A binder for this site has to cover a stretch of greasy helix surface while getting along with the charged side chains around it. The target is an RNA polymerase sigma factor 70 region 4 type 2 domain-containing protein from Sphingomonadales. Its site mixes phenylalanines, leucines and a methionine with arginines and acidic residues, which are costly to bury without a polar partner.

The target sequence: MIARLLIRLRHRRALRLIEQALATMDELPRAVFERARFGNLNHAQIADELGITVTEVEQHFAAAMLHIVDHTDPVGGP

The starting design, a 72-residue minibinder: SPQAVLDDVQRQMKATAKEILKLIEELKKADGVTAEELSKEIVALTEKLSNLLFEWVQALINVNEALKAASQ

Co-folded model of the target and the binder:
Amino acid sequence: MIARLLIRLRHRRALRLIEQALATMDELPRAVFERARFGNLNHAQIADELGITVTEVEQHFAAAMLHIVDHTDPVGGP
Amino acid sequence: SPQAVLDDVQRQMKATAKEILKLIEELKKADGVTAEELSKEIVALTEKLSNLLFEWVQALINVNEALKAASQ
């Protein structure tokens, strides 16, 4: 029972790291990432929805991913 | 180890994202055939980055599963 609770807390921690990164992300990179990750949209569909070009979607997606990696690097982790 | 796999995937994501941003800056300065070639490469790298995102999620899950197994 205690081990299952600790595992659930670890899953919540991983989700919190992602959410914290999203919370500090600029609006457009966040909007692109959320649509790609959770909305199951391709980049042409995202471009249409946001009123931007596919190249701008690609730029914002790359920026979002870089932001996430930079804000989820473990410090002193196992 | 699961942590080493996660670290490697994150390294690849960072490198791929930086390359996309670099090529987009080059695209702003390019014209004609060069711009077309850059656009195709950016699309290919973006597809790679999308695949790396799925690998990253799986690597996170694998780290959590390894921690669960170690706590038994």

All structures and effects on binding described here come from a structure prediction model, not from laboratory measurements.

The binder meets the target with two helices. In each round, a script mutates the incumbent, meaning the best design so far, and the variant takes over only if it ranks higher.

## Round 1: L53F

Binder L53, on helix 2, sits against the target's F33, R37 and M65. Replacing it with phenylalanine is expected to enhance affinity, and the variant becomes the incumbent.

F53 touches the same residues as the leucine. The gain therefore probably comes from fit: a broad, flat ring can cover more of a patch made of another ring, a methionine and the long side chain of an arginine.

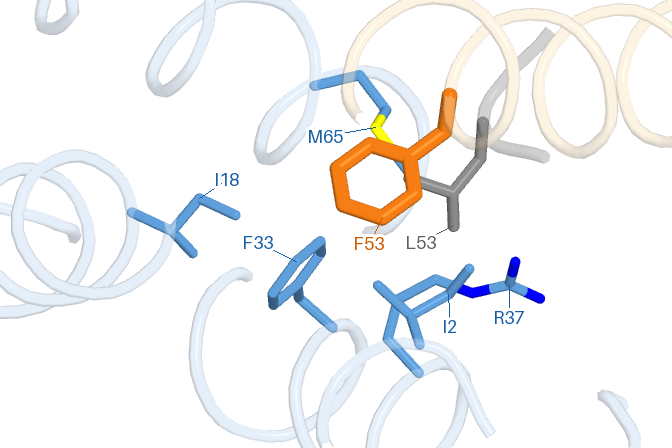
L53F among target I2, I18, F33, R37 and M65, with the old side chain in gray, the new one in orange and target residues in blue. These views use one predicted model apiece and draw its polar contacts as dashes; the discussion ignores those that don't recur across predictions.

## Round 2: K68A

Near the end of helix 2, binder K68 has no lasting contact with the target. Cutting it back to alanine leaves predicted affinity about the same, so the incumbent stays.

The alanine finds no partner either. A long, charged side chain can apparently be spared here because it was doing little at the interface.

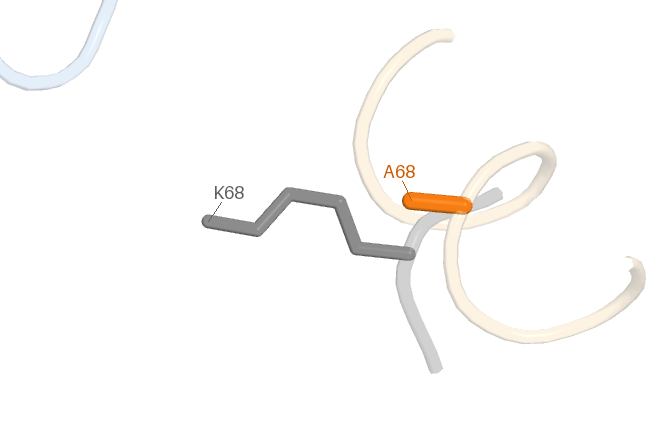
K68A on the binder, with no target residue near enough to be drawn.

## Round 3: V43A

Binder V43, also on helix 2, only grazes target E58. The alanine variant is level with the incumbent by the score and is not kept.

A43 brushes the same glutamate, which suggests that the valine's extra bulk contributes little to this contact.

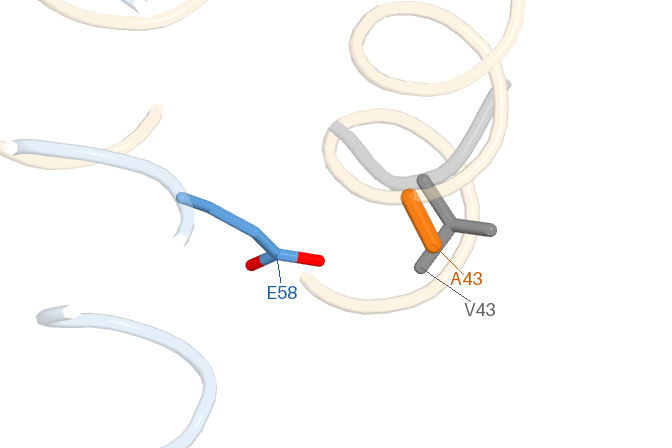
V43A beside target E58.

## Round 4: K18N

On helix 1, binder K18 rests against target L66. Asparagine shortens the side chain and removes its charge. Affinity is expected to hold steady, and the incumbent keeps its lysine.

N18 still reaches the target's leucine. A nonpolar partner has no use for a positive charge, which may be why losing it costs so little.

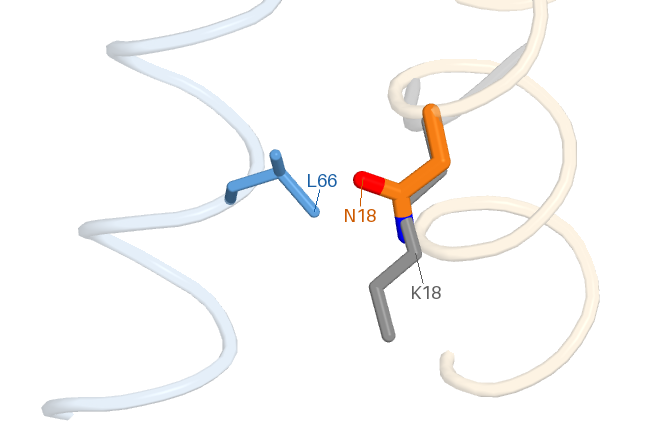
K18N next to target L66.

## Round 5: K18Y

The same binder lysine, lying against target L66, now becomes a bulky tyrosine. By the score this is another tie, and the incumbent is unchanged.

Y18 also contacts that leucine and picks up nothing else. With lysine, asparagine and tyrosine all ranking alike, the position seems fairly indifferent to size and charge.

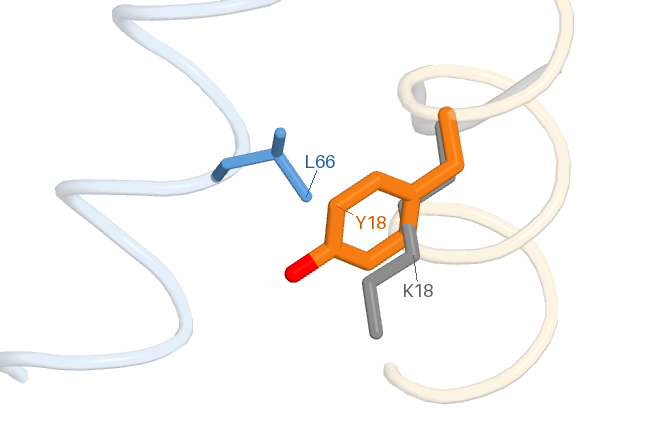
K18Y next to target L66.

## Round 6: I42Y+T46Y+E65L

Three mutations arrive together on helix 2. Binder I42 leans on target E58 and binder T46 on target F61, while binder E65 has no consistent partner. The combination is expected to reduce affinity sharply and is discarded.

Locally, the tyrosines look productive. Y42 hydrogen-bonds to target H43 and still touches E58, while Y46 hydrogen-bonds to target R37 and lies against H43 and F61. Binder L65 stays clear of the target. Elsewhere, however, binder A17 and L49 both lose target A62, and binder I24 loses target T55. The large rings may prop the helices away from the surface, trading close packing for new hydrogen bonds, though the loss cannot be assigned to any single mutation.

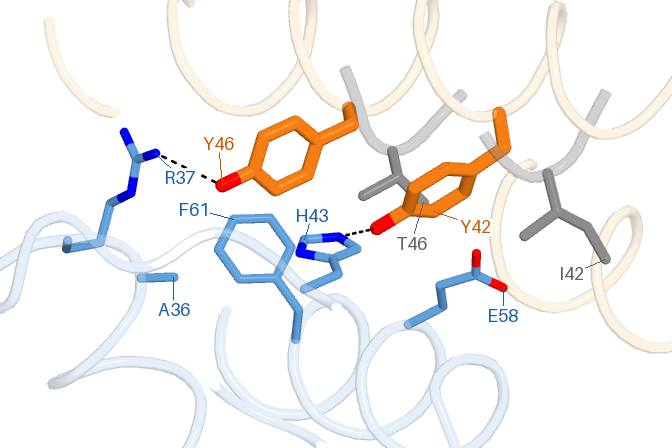
I42Y and T46Y with target A36, R37, H43, E58 and F61.

## Round 7: I42R

Binder I42 now changes alone, putting a positive charge where the isoleucine touches target E58. The variant is inferior by the score, so isoleucine remains.

R42 does form a salt bridge with that glutamate, along with a hydrogen bond to target T55, so the contacts do not explain the drop. One possibility is that they fail to repay the cost of ordering a flexible arginine and stripping water from it, a cost the compact isoleucine largely avoids.

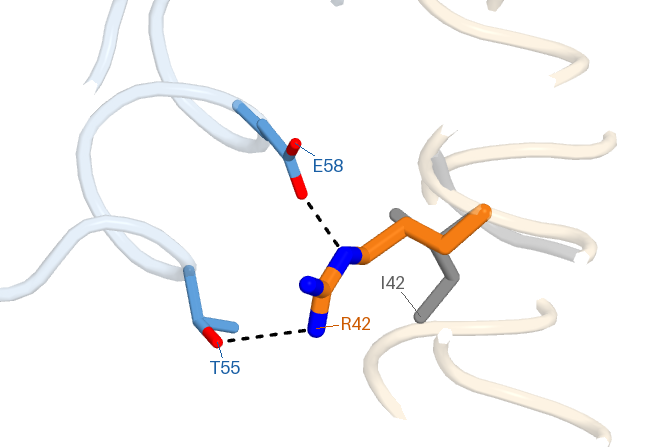
I42R with target T55 and E58.

## Round 8: A44S+S50E+F54D

Of these three binder residues on helix 2, only S50 has a steady contact, with target F61. The mutations add a hydroxyl and two negative charges. Together they make no clear difference to predicted affinity, and the set is dropped.

E50 stays against target F61 and hydrogen-bonds to target H43, D54 forms a salt bridge with target R37, and S44 remains out of contact. Meanwhile, binder N64 loses touch with target R13. Gains and losses may cancel, or the new polar pairs may be worth little in competition with water.

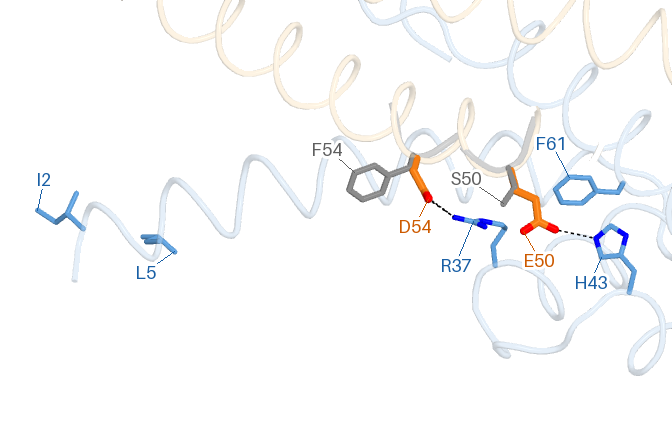
S50E and F54D with target I2, L5, R37, H43 and F61.

## Round 9: E65H

Binder E65, late in helix 2 and without a regular target partner in this incumbent, becomes histidine. The score does not separate the two designs, and the glutamate stays.

H65 just skims target H11, probably too lightly to matter.

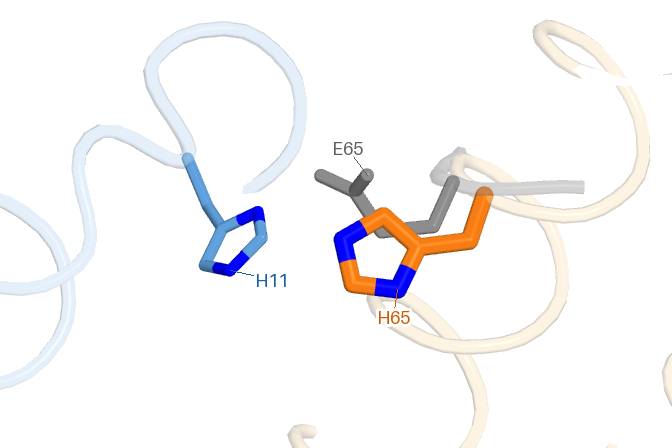
E65H near target H11.

## Round 10: L6F

Near the start of helix 1, binder L6 makes no sustained contact with the target. With phenylalanine in its place, the design is superior by the score. The new incumbent carries L6F+L53F.

F6 reaches P74 in a target loop, and binder V63 on helix 2 now meets that proline too. Aromatic rings pair well with proline rings, and the likely benefit is a larger nonpolar interface in which both binder helices engage the loop.

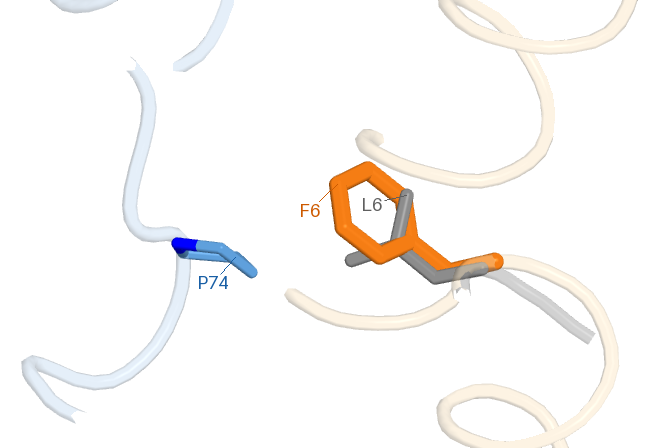
L6F beside target P74.

## Round 11: Q10G+K18N+F54D

On helix 1, binder Q10 lies against target V69 and binder K18 against target L66. On helix 2, binder F54 has no steady partner. Mutating all three is expected to enhance affinity, and the whole set is carried forward.

G10 is left with only a glancing contact to target V69, N18 keeps target L66, and D54 forms a salt bridge with target R37. Swapping an unengaged hydrophobe for a charge pair is an appealing explanation, but F54D was also part of the tie in round 8. K18N alone was neutral in round 4, and Q10G has not been tested alone. The credit has to go to the combination.

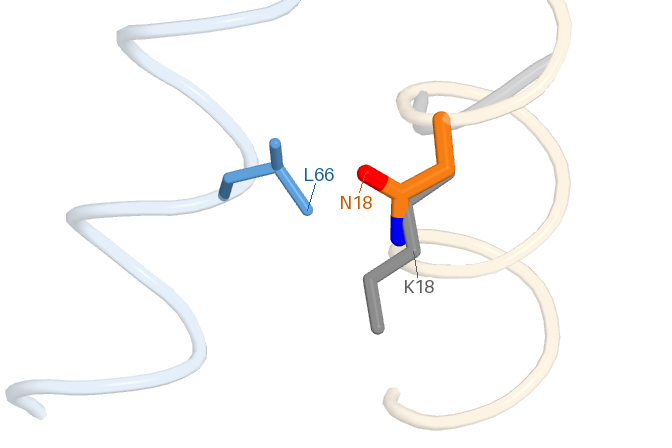
K18N, one of this round's mutations, with target L66.

## Round 12: N64V

Binder N64, on helix 2, rests on target R13 and hydrogen-bonds to it. Valine offers a nonpolar side chain of similar size. Modelled affinity hardly moves, so the incumbent stands.

V64 keeps the contact without the hydrogen bond. Binder L67 gains a contact with target V75, while binder E65 loses a salt bridge to target R10 that it makes in the current incumbent. Either these shifts balance or the hydrogen bond is of little value.

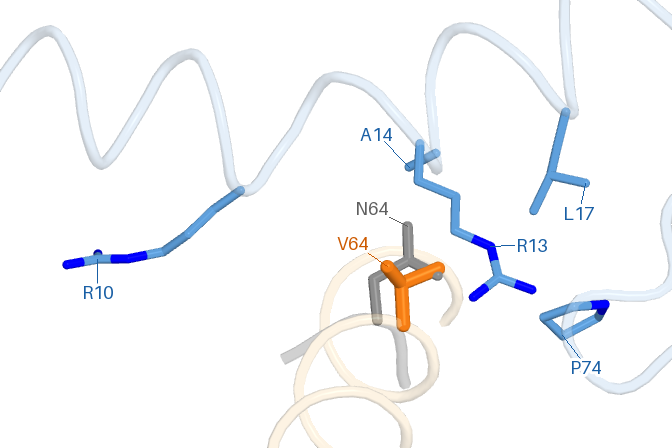
N64V with target R10, R13, A14, L17 and P74.

## Round 13: D54S

Serine removes the charge from binder D54, the salt-bridge partner of target R37. The result is neither superior nor inferior by the score, and aspartate is retained.

S54 hydrogen-bonds to the same arginine. A small, neutral polar group seems to serve about as well, which is further reason not to credit the gain in round 11 to the salt bridge alone.

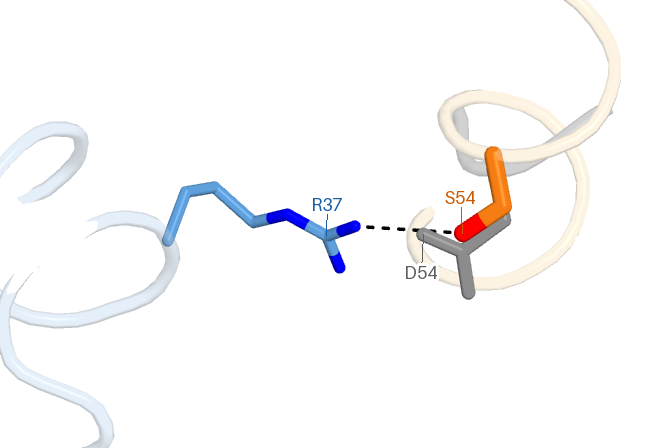
D54S beside target R37.

## Round 14: N64D

Binder N64, hydrogen-bonded to target R13, becomes aspartate, which has nearly the same shape but a negative charge. No appreciable change in affinity is expected, and the mutation is not adopted.

D64 forms a salt bridge with that arginine, while binder E65 loses its packing against target R10. As at position 54, a charge pair appears to offer no net advantage over a neutral hydrogen bond.

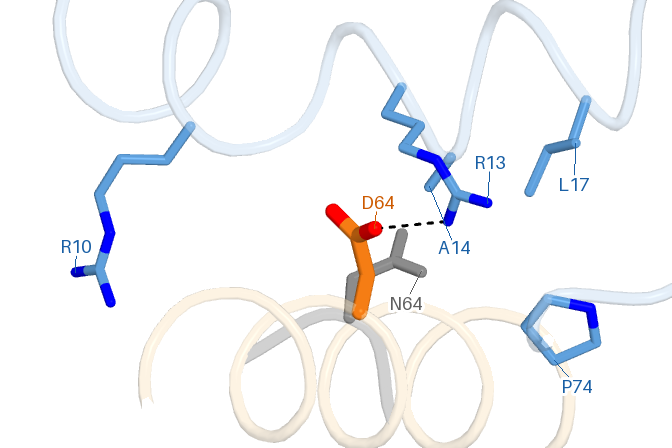
N64D with target R10, R13, A14, L17 and P74.

## Round 15: L27E

Toward the end of helix 1, binder L27 makes only faint contact with target T55. A glutamate here ties with the incumbent, which keeps its leucine.

E27 touches the threonine just as lightly. The position probably lies at the rim of the interface, where either a greasy or a charged side chain can be accommodated.

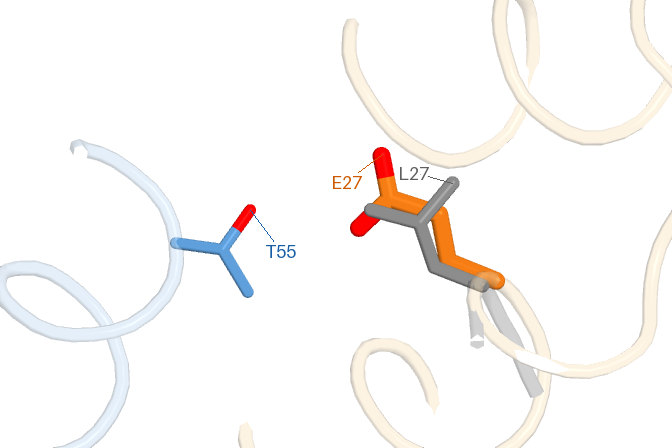
L27E near target T55.

## Round 16: K68A

This mutation returns in a different setting, since binder K68 now brushes target L6, L9 and R10. Predicted affinity is again essentially unchanged, and lysine stays.

A68 settles against target R10. Binder N64 also contacts that arginine and hydrogen-bonds to its backbone, and binder F53 gains target I68, but the salt bridge from binder E65 to target R10 disappears. The interface seems to have found another arrangement of similar worth.

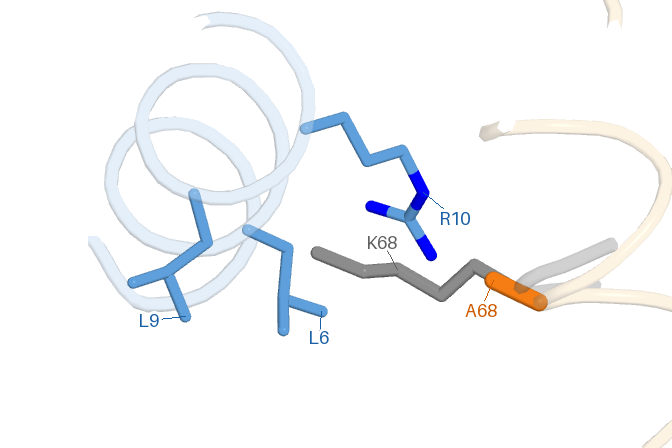
K68A with target L6, L9 and R10.

## Round 17: V43A+N64T+K68A

All three binder residues are on helix 2. V43 grazes target E58, N64 hydrogen-bonds to target R13, and K68 lightly touches target L6, L9 and R10. The triple mutant is on a par with the incumbent by the score and does not replace it.

A43 still grazes the glutamate, T64 touches target R13 without a hydrogen bond, and A68 has no stable contact. Binder T46 gains target H43 and binder F53 gains target I68, while binder E65 loses its salt bridge to target R10. The tie fits the tolerance each position shows when mutated alone.

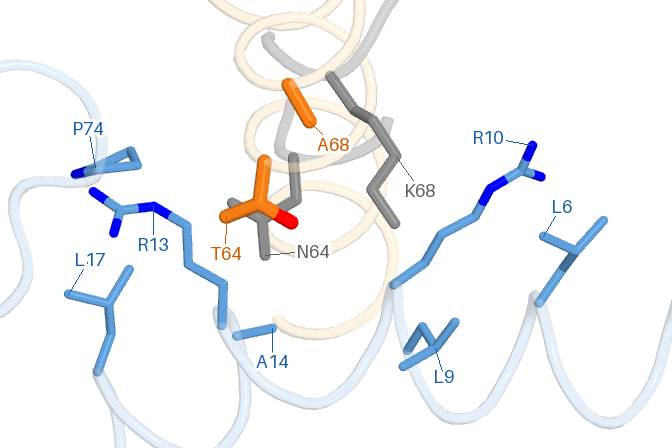
N64T and K68A with target L6, L9, R10, R13, A14, L17 and P74.

## The best design

The incumbent from round 11 is the best overall. It carries L6F+Q10G+K18N+L53F+F54D, is far superior to the starting design by the score, and has a confidently predicted interface.

Its sequence: SPQAVFDDVGRQMKATANEILKLIEELKKADGVTAEELSKEIVALTEKLSNLFDEWVQALINVNEALKAASQ

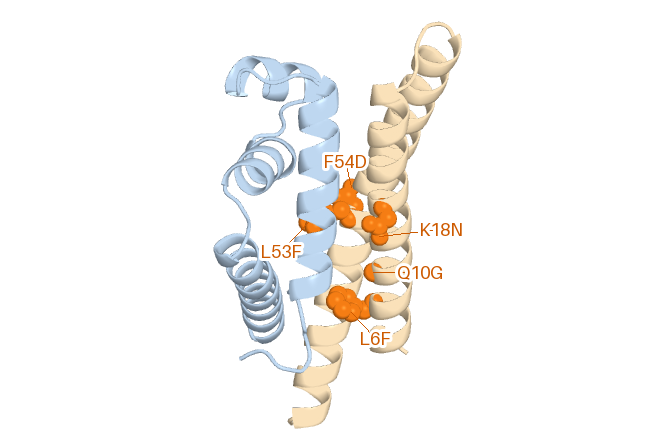
The whole final complex, with the target in pale blue, the binder in pale orange and side chains that differ from the start as orange spheres.

## What this target wants

The predictions favor a closely fitting, mostly nonpolar face shared between two helices. On helix 1, binder M13, A17, I20, L21 and I24 follow the target helix from T55 to V69, and binder K14 pairs with target D70. On helix 2, binder L49 covers target F61, A62 and M65, while binder W56 and L60 meet a patch that includes target I18 and T72. None of these binder residues is mutated here, so their importance is inferred from their contacts.

The clearest preferences are for phenylalanine over leucine at two binder positions: 53, against target F33, R37 and M65, and 6, against target P74. Binder G10, N18 and D54 are favored as a set. At position 54, either aspartate or serine serves as a small polar partner for target R37. Binder positions 18, 27, 43, 64, 65 and 68 accept the single mutations tried with little predicted effect.

The predictions disfavor arginine in place of the compact binder I42, and strongly disfavor the combination that puts tyrosines at 42 and 46 and leucine at 65. Both variants add polar bonds to the target yet rank lower. The favored approach is to preserve the close packing around target A62, add aromatic surface at binder positions 6 and 53, and avoid counting on an extra hydrogen bond or salt bridge to raise predicted affinity.